Scientist: The target is adenosylmethionine decarboxylase from Thermocladium modestius: MFGEIWGVDPKVLQDEGYLRSLVIEAAEVANMHLAEVRSWRFGGGDKGGVSVIALVLESHIAIHTWPDHSYATIDVYTCGGHSLPWRAFDHLIGKLRPERFTKTIINRSSQ

The starting minibinder is: SMTILEMAREALEEVREGLENIKDPHEFFDFILVVLAVIAKNAPDSDDEEEREEFEELKEEFYEILKEFLEKVQEARS

Colleague: All structures and binding effects here are computed, so they are plausible estimates rather than measurements.

Scientist: What does L33V/E60V/Y63M do to the binder?

Colleague: Computed binding goes down sharply, and the start remains the incumbent. Originally, L33 in helix 2 rests on target H60, while in helix 3, E60 pairs with target R38 and Y63 hydrogen-bonds to target E36. The variant cannot be placed reliably, so its contacts are unknown.

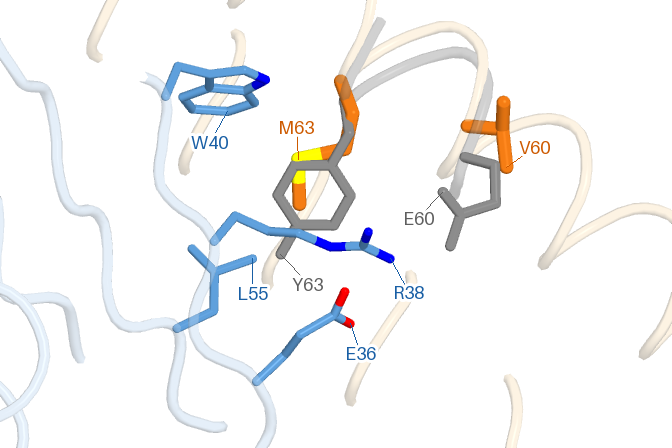
Y63M/E60V beside target E36, R38 and W40, with old side chains gray, new ones orange and target residues blue. Here and below, any dashes link polar atoms that lie close in one sampled model; the discussion ignores those that don't recur across predictions.

Scientist: What about P44R/Q74H/R77F?

Colleague: Computed binding goes up, and this becomes the incumbent. Late in helix 3, H74 adds contact with target V50 and H64 and a hydrogen bond to target S51. Loop residue F77 gives up arginine's hydrogen bond to target Y71 but lies against target W66, H69 and Y71. R44 only grazes the target. Rings may suit this aromatic patch, though no substitution is isolated.

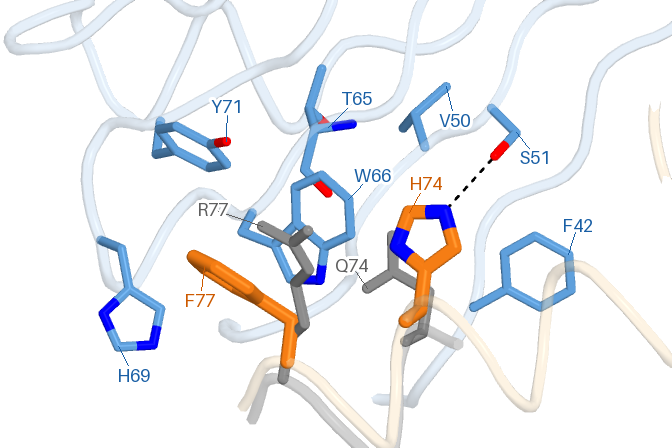
Q74H/R77F with target F42, S51, W66, H69 and Y71.

Scientist: And L33W/K59R/H74F on that background?

Colleague: Computed binding goes down. F74 still meets target F42 and W66 but loses histidine's hydrogen bonds, a plausible cost. W33 adds contact with target I53 as binder F29 loses it, and R59 preserves the salt bridge to target E36.

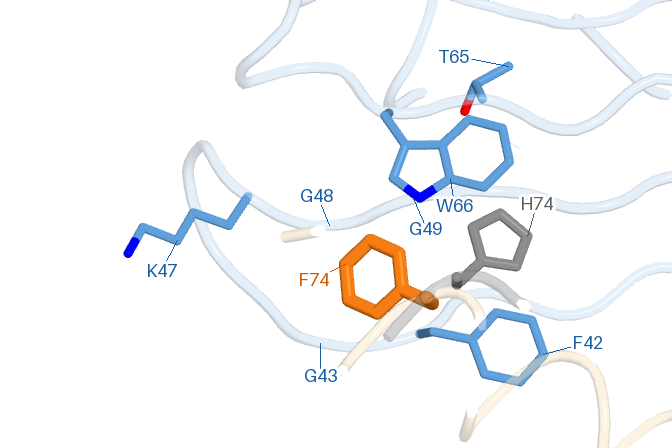
H74F near target F42, G49 and W66.

Scientist: How does R44A/K67E/L70I fare?

Colleague: Computed binding drops steeply. In helix 3, K67 lay across target W40 and F42; the shorter glutamate hydrogen-bonds to the tryptophan but leaves the phenylalanine. I70 exchanges target I53 for S51, and A44 makes no lasting contact. Poorer coverage of the hydrophobic surface may be responsible.

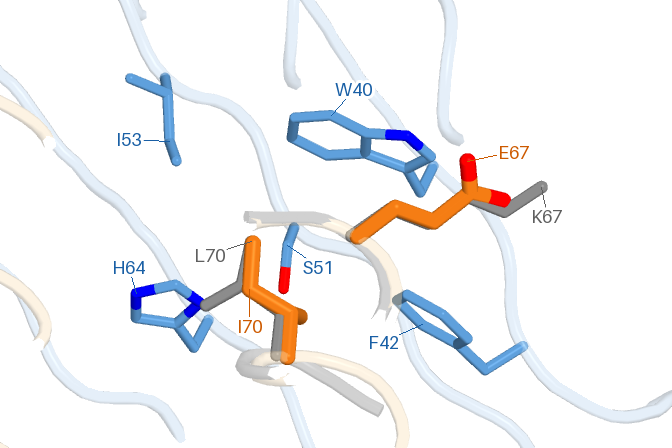
L70I/K67E beside target W40, F42 and I53.

Scientist: What happens with D24L/E60I/Y63N?

Colleague: There is a large fall in computed binding. I60 cannot form the salt bridge to target R38. N63 still touches that arginine but loses tyrosine's hold on target E36 and W40. Loop position 24 stays off the target, so the helix substitutions are likelier causes.

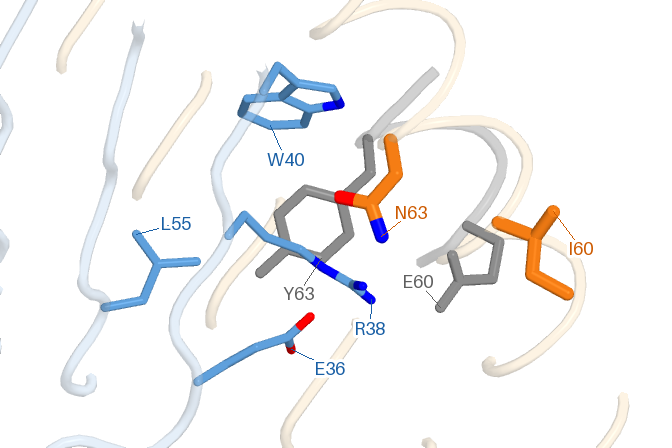
Y63N/E60I with target E36, R38 and W40.

Scientist: And Y63I/K67W/S78D?

Colleague: Computed binding goes far down. I63 retains contact with target R38 and W40 but has no hydroxyl for target E36. W67 meets the same rings as lysine did, while terminal D78 approaches target D68, which may repel it.

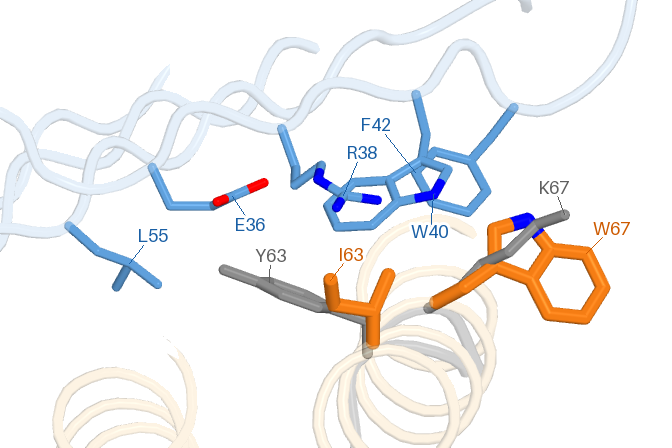
Y63I/K67W near target E36, W40 and F42.

Scientist: What does L33E/K67M/F77Y give?

Colleague: Lower computed binding. E33 hydrogen-bonds to target H60 but brings negative charge near target D75, a possible penalty. M67 keeps lysine's partners. Binder Y77 stays on target W66 and forms a backbone hydrogen bond with target H69, yet loses target Y71.

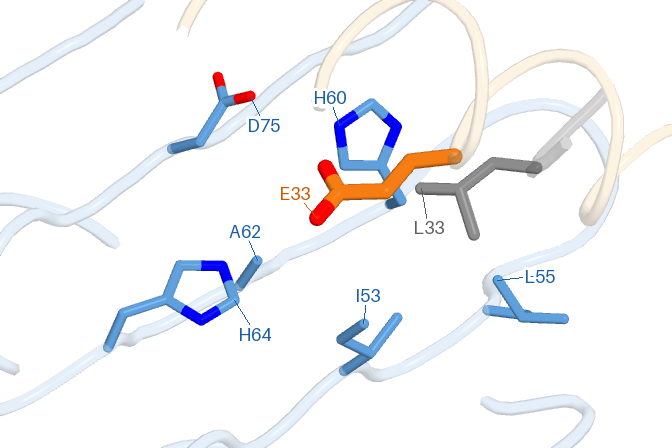
L33E among target I53, H60 and D75.

Scientist: How about K59R/L66K/K67M?

Colleague: Computed binding plunges, and no reliable bound arrangement emerges. L66 in helix 3 had rested on target W40, where a charge is probably unwelcome. The other substitutions each appeared in milder losses, which casts suspicion on L66K without isolating it.

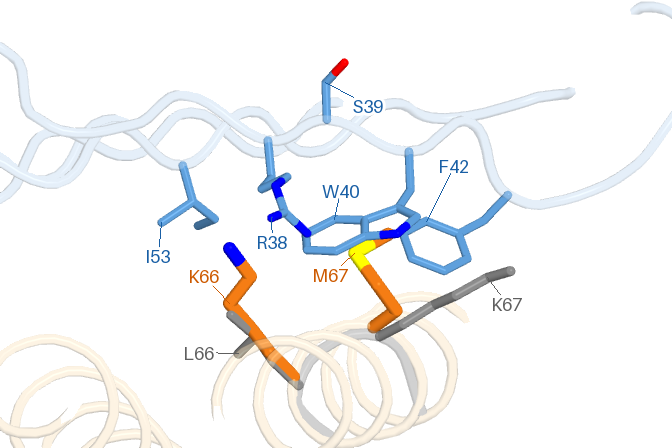
L66K/K67M overlaid on the incumbent's pose, beside target W40, F42 and I53.

Scientist: And E27D/K59F/E71L?

Colleague: Computed binding goes down a long way. F59 lies against target E36, R38 and L55 but cannot make lysine's salt bridge, and binder Y63 also loses its hydrogen bond to target E36. L71 lets go of target F42. A new salt bridge from D27 to target R108 apparently cannot compensate.

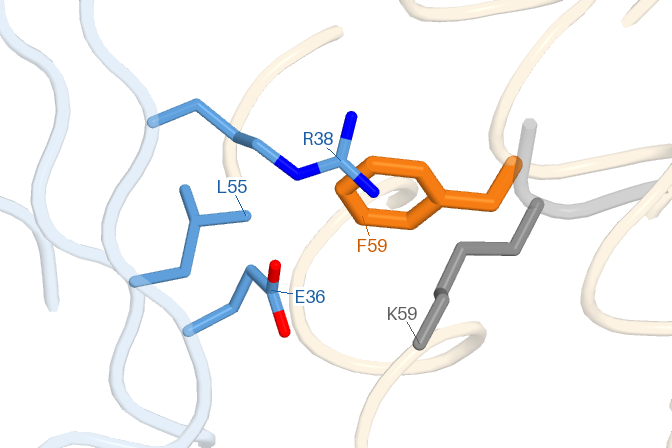
K59F with target E36, R38 and L55.

Scientist: What comes of L36M/K59Y/Y63H?

Colleague: A steep decline in computed binding, with no trustworthy placement. Binder L36 had touched target L55 in the starting design, and K59 and Y63 both engage target E36 in the incumbent. Replacing both partners of that glutamate may be costly.

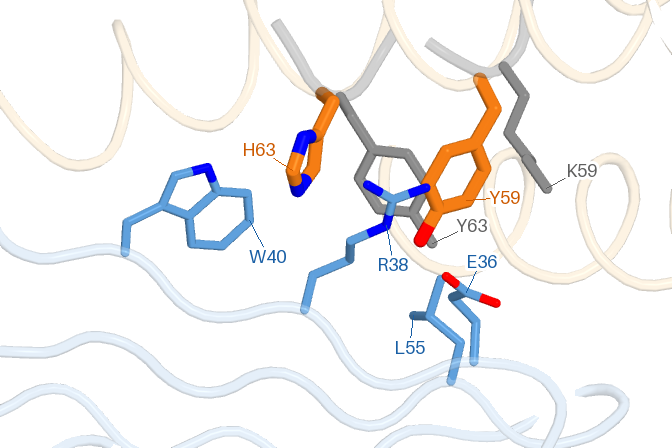
Y63H/K59Y beside target E36, R38 and W40.

Scientist: What about D30L/L33A/H74Q?

Colleague: Computed binding holds about level, so the incumbent stays. In helix 2, L30 merely brushes target H60, and the small A33 still reaches it. Q74 touches less of the target than histidine but hydrogen-bonds to the backbone of target G49 and T65, which may suffice.

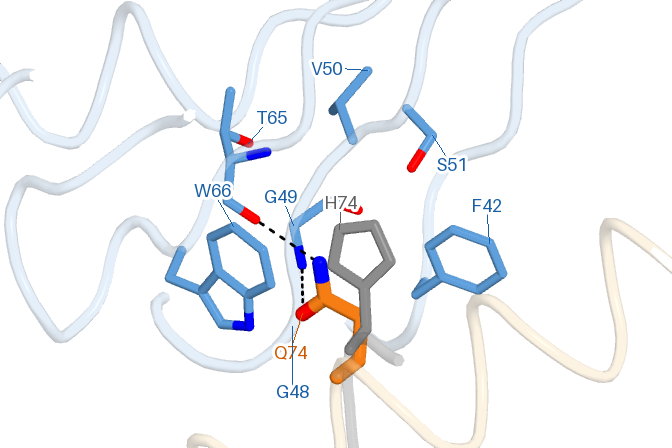
H74Q near target F42, G49, T65 and W66.

Scientist: And M7E/L33A/A76M?

Colleague: Computed binding is essentially unchanged, and nothing is kept. Positions 7 and 76, in helices 1 and 3, stay off the target, while A33 maintains contact with target H60. Binder H26 gains a hydrogen bond to target D75, but F77 loses target H69 and Y71, perhaps an even trade.

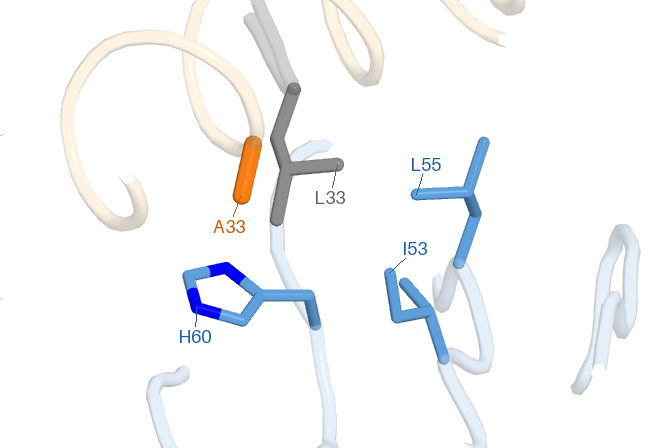
L33A with target I53, L55 and H60.

Scientist: How does F29T/H74N/F77N compare?

Colleague: Computed binding barely moves, leaving the incumbent in place. T29 loses target I53, and both asparagines cover less surface than the rings did. However, N74 hydrogen-bonds to the backbone of target G49 and T65, and N77 has a backbone hydrogen bond with target H69. The contacts don't fully explain this tolerance.

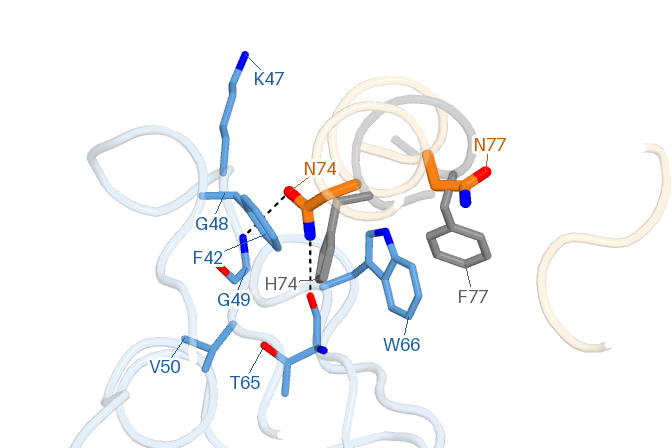
H74N/F77N beside target F42, G49, T65 and W66.

Scientist: And D24G/E60L/F77P?

Colleague: Computed binding goes down heavily. L60 forfeits the salt bridge to target R38, P77 retains only target W66, and G24 makes no stable contact. Proline may distort the end of helix 3, but the missing charge pair echoes earlier large losses.

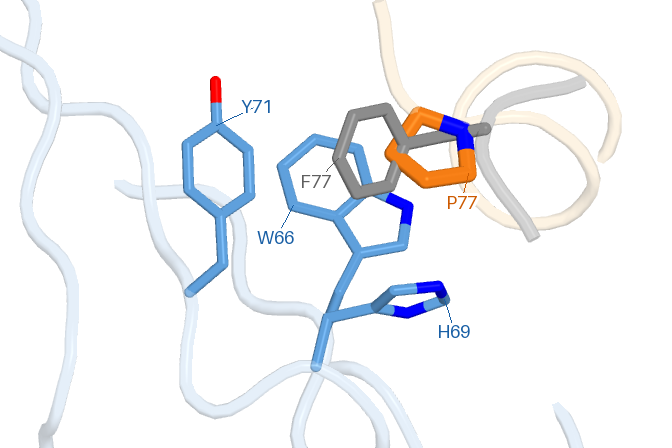
F77P with target W66, H69 and Y71.

Scientist: What does D30L/D47K/F69A do?

Colleague: It leaves computed binding about the same and is not carried forward. L30 only skims target H60, much as aspartate did. Neither loop position 47 nor helix position 69 engages the target before or after.

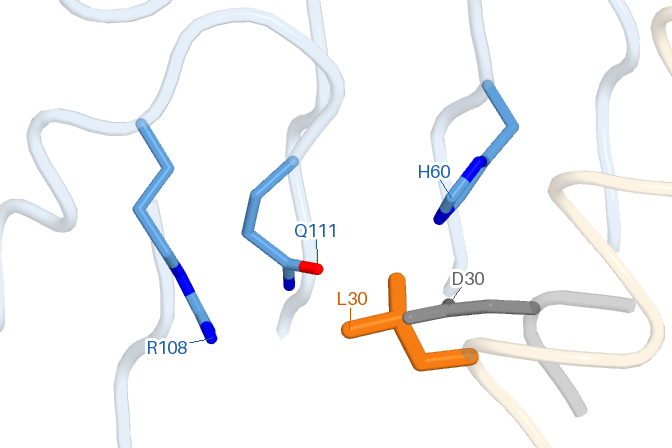
D30L near target H60, R108 and Q111.

Scientist: And D30L/L33A/V73Y?

Colleague: Computed binding goes up, making this the incumbent. In helix 3, Y73 spans target H64 and W66, where valine reached only the latter. L30 now meets target Y77, A33 keeps target H60, and binder H26 engages target F2 and D75. D30L and L33A appeared in neutral variants, so the larger ring at 73 plausibly matters, though the combination may be needed.

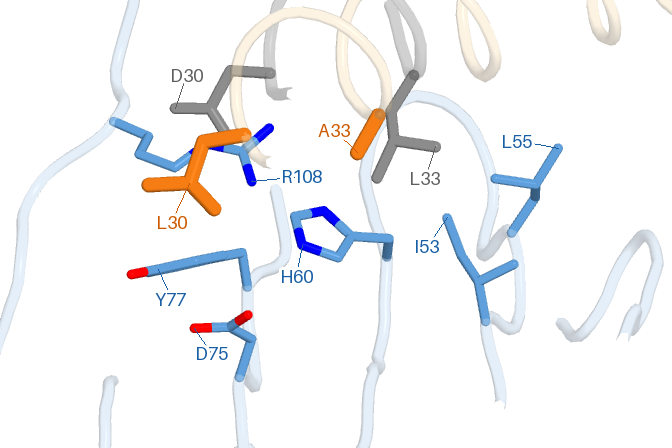
L33A/D30L beside target H60, D75 and Y77.

Scientist: What about F29V/K59A/F77H?

Colleague: Computed binding falls sharply. F29 in helix 2 was nestled against target I53, H60, A62 and H64, a surface valine hardly reaches. A59 loses the salt bridge to target E36, and binder Y63's hydrogen bond there disappears too. H77 keeps target W66 but leaves Y71. Any of these could contribute.

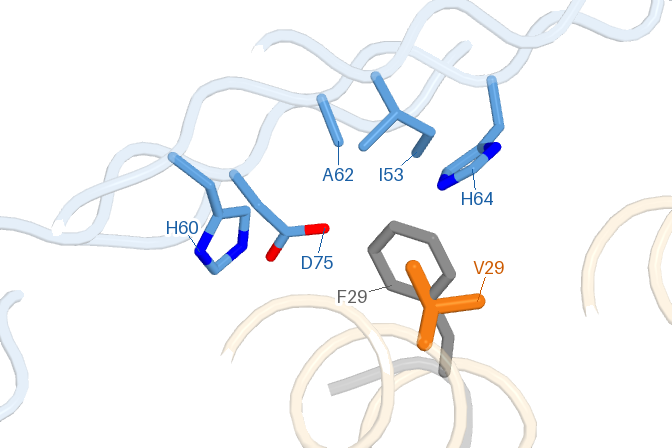
F29V among target I53, H60, A62 and H64.

Scientist: Which design is best overall?

Colleague: The one carrying D30L/L33A/P44R/V73Y/Q74H/R77F, with computed binding far above the start and a confidently predicted interface: SMTILEMAREALEEVREGLENIKDPHEFFLFIAVVLAVIAKNARDSDDEEEREEFEELKEEFYEILKEFLEKYHEAFS

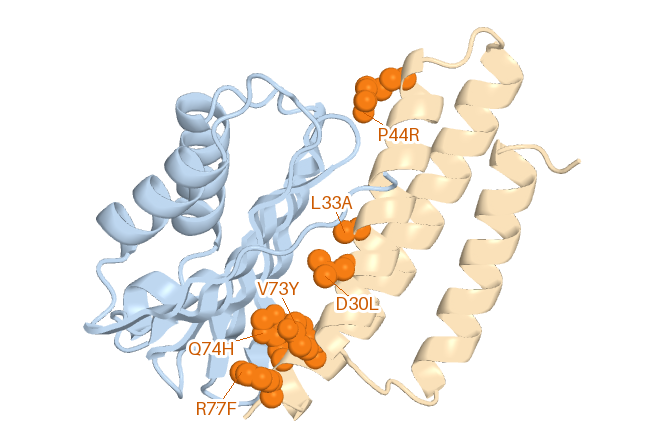
The final complex, with the target pale blue, the binder pale orange and side chains that differ from the start as orange spheres.

Scientist: So what does this target want from a binder?

Colleague: The predictions favor helices 2 and 3 lying across its strands. Binder K59 and E60 supply opposite charges for target E36 and R38, and Y63 adds a ring and a hydrogen bond. Every variant that removes either charge or that tyrosine fares far worse, though always with other substitutions present.

Around target W40 and F42, they favor leucines at binder 66 and 70 and a long side chain at 67. Near target H64, W66 and Y71, the best design has aromatics at binder 73 and 77, with a hydrogen-bonding residue at 74. In helix 2, it combines H26 for target D75 with aromatic F29, nonpolar L30 and small A33.

The predictions argue against a charge at binder 66, acids close to target D68 or D75, phenylalanine at binder 74 and proline at binder 77, each an inference from combined substitutions.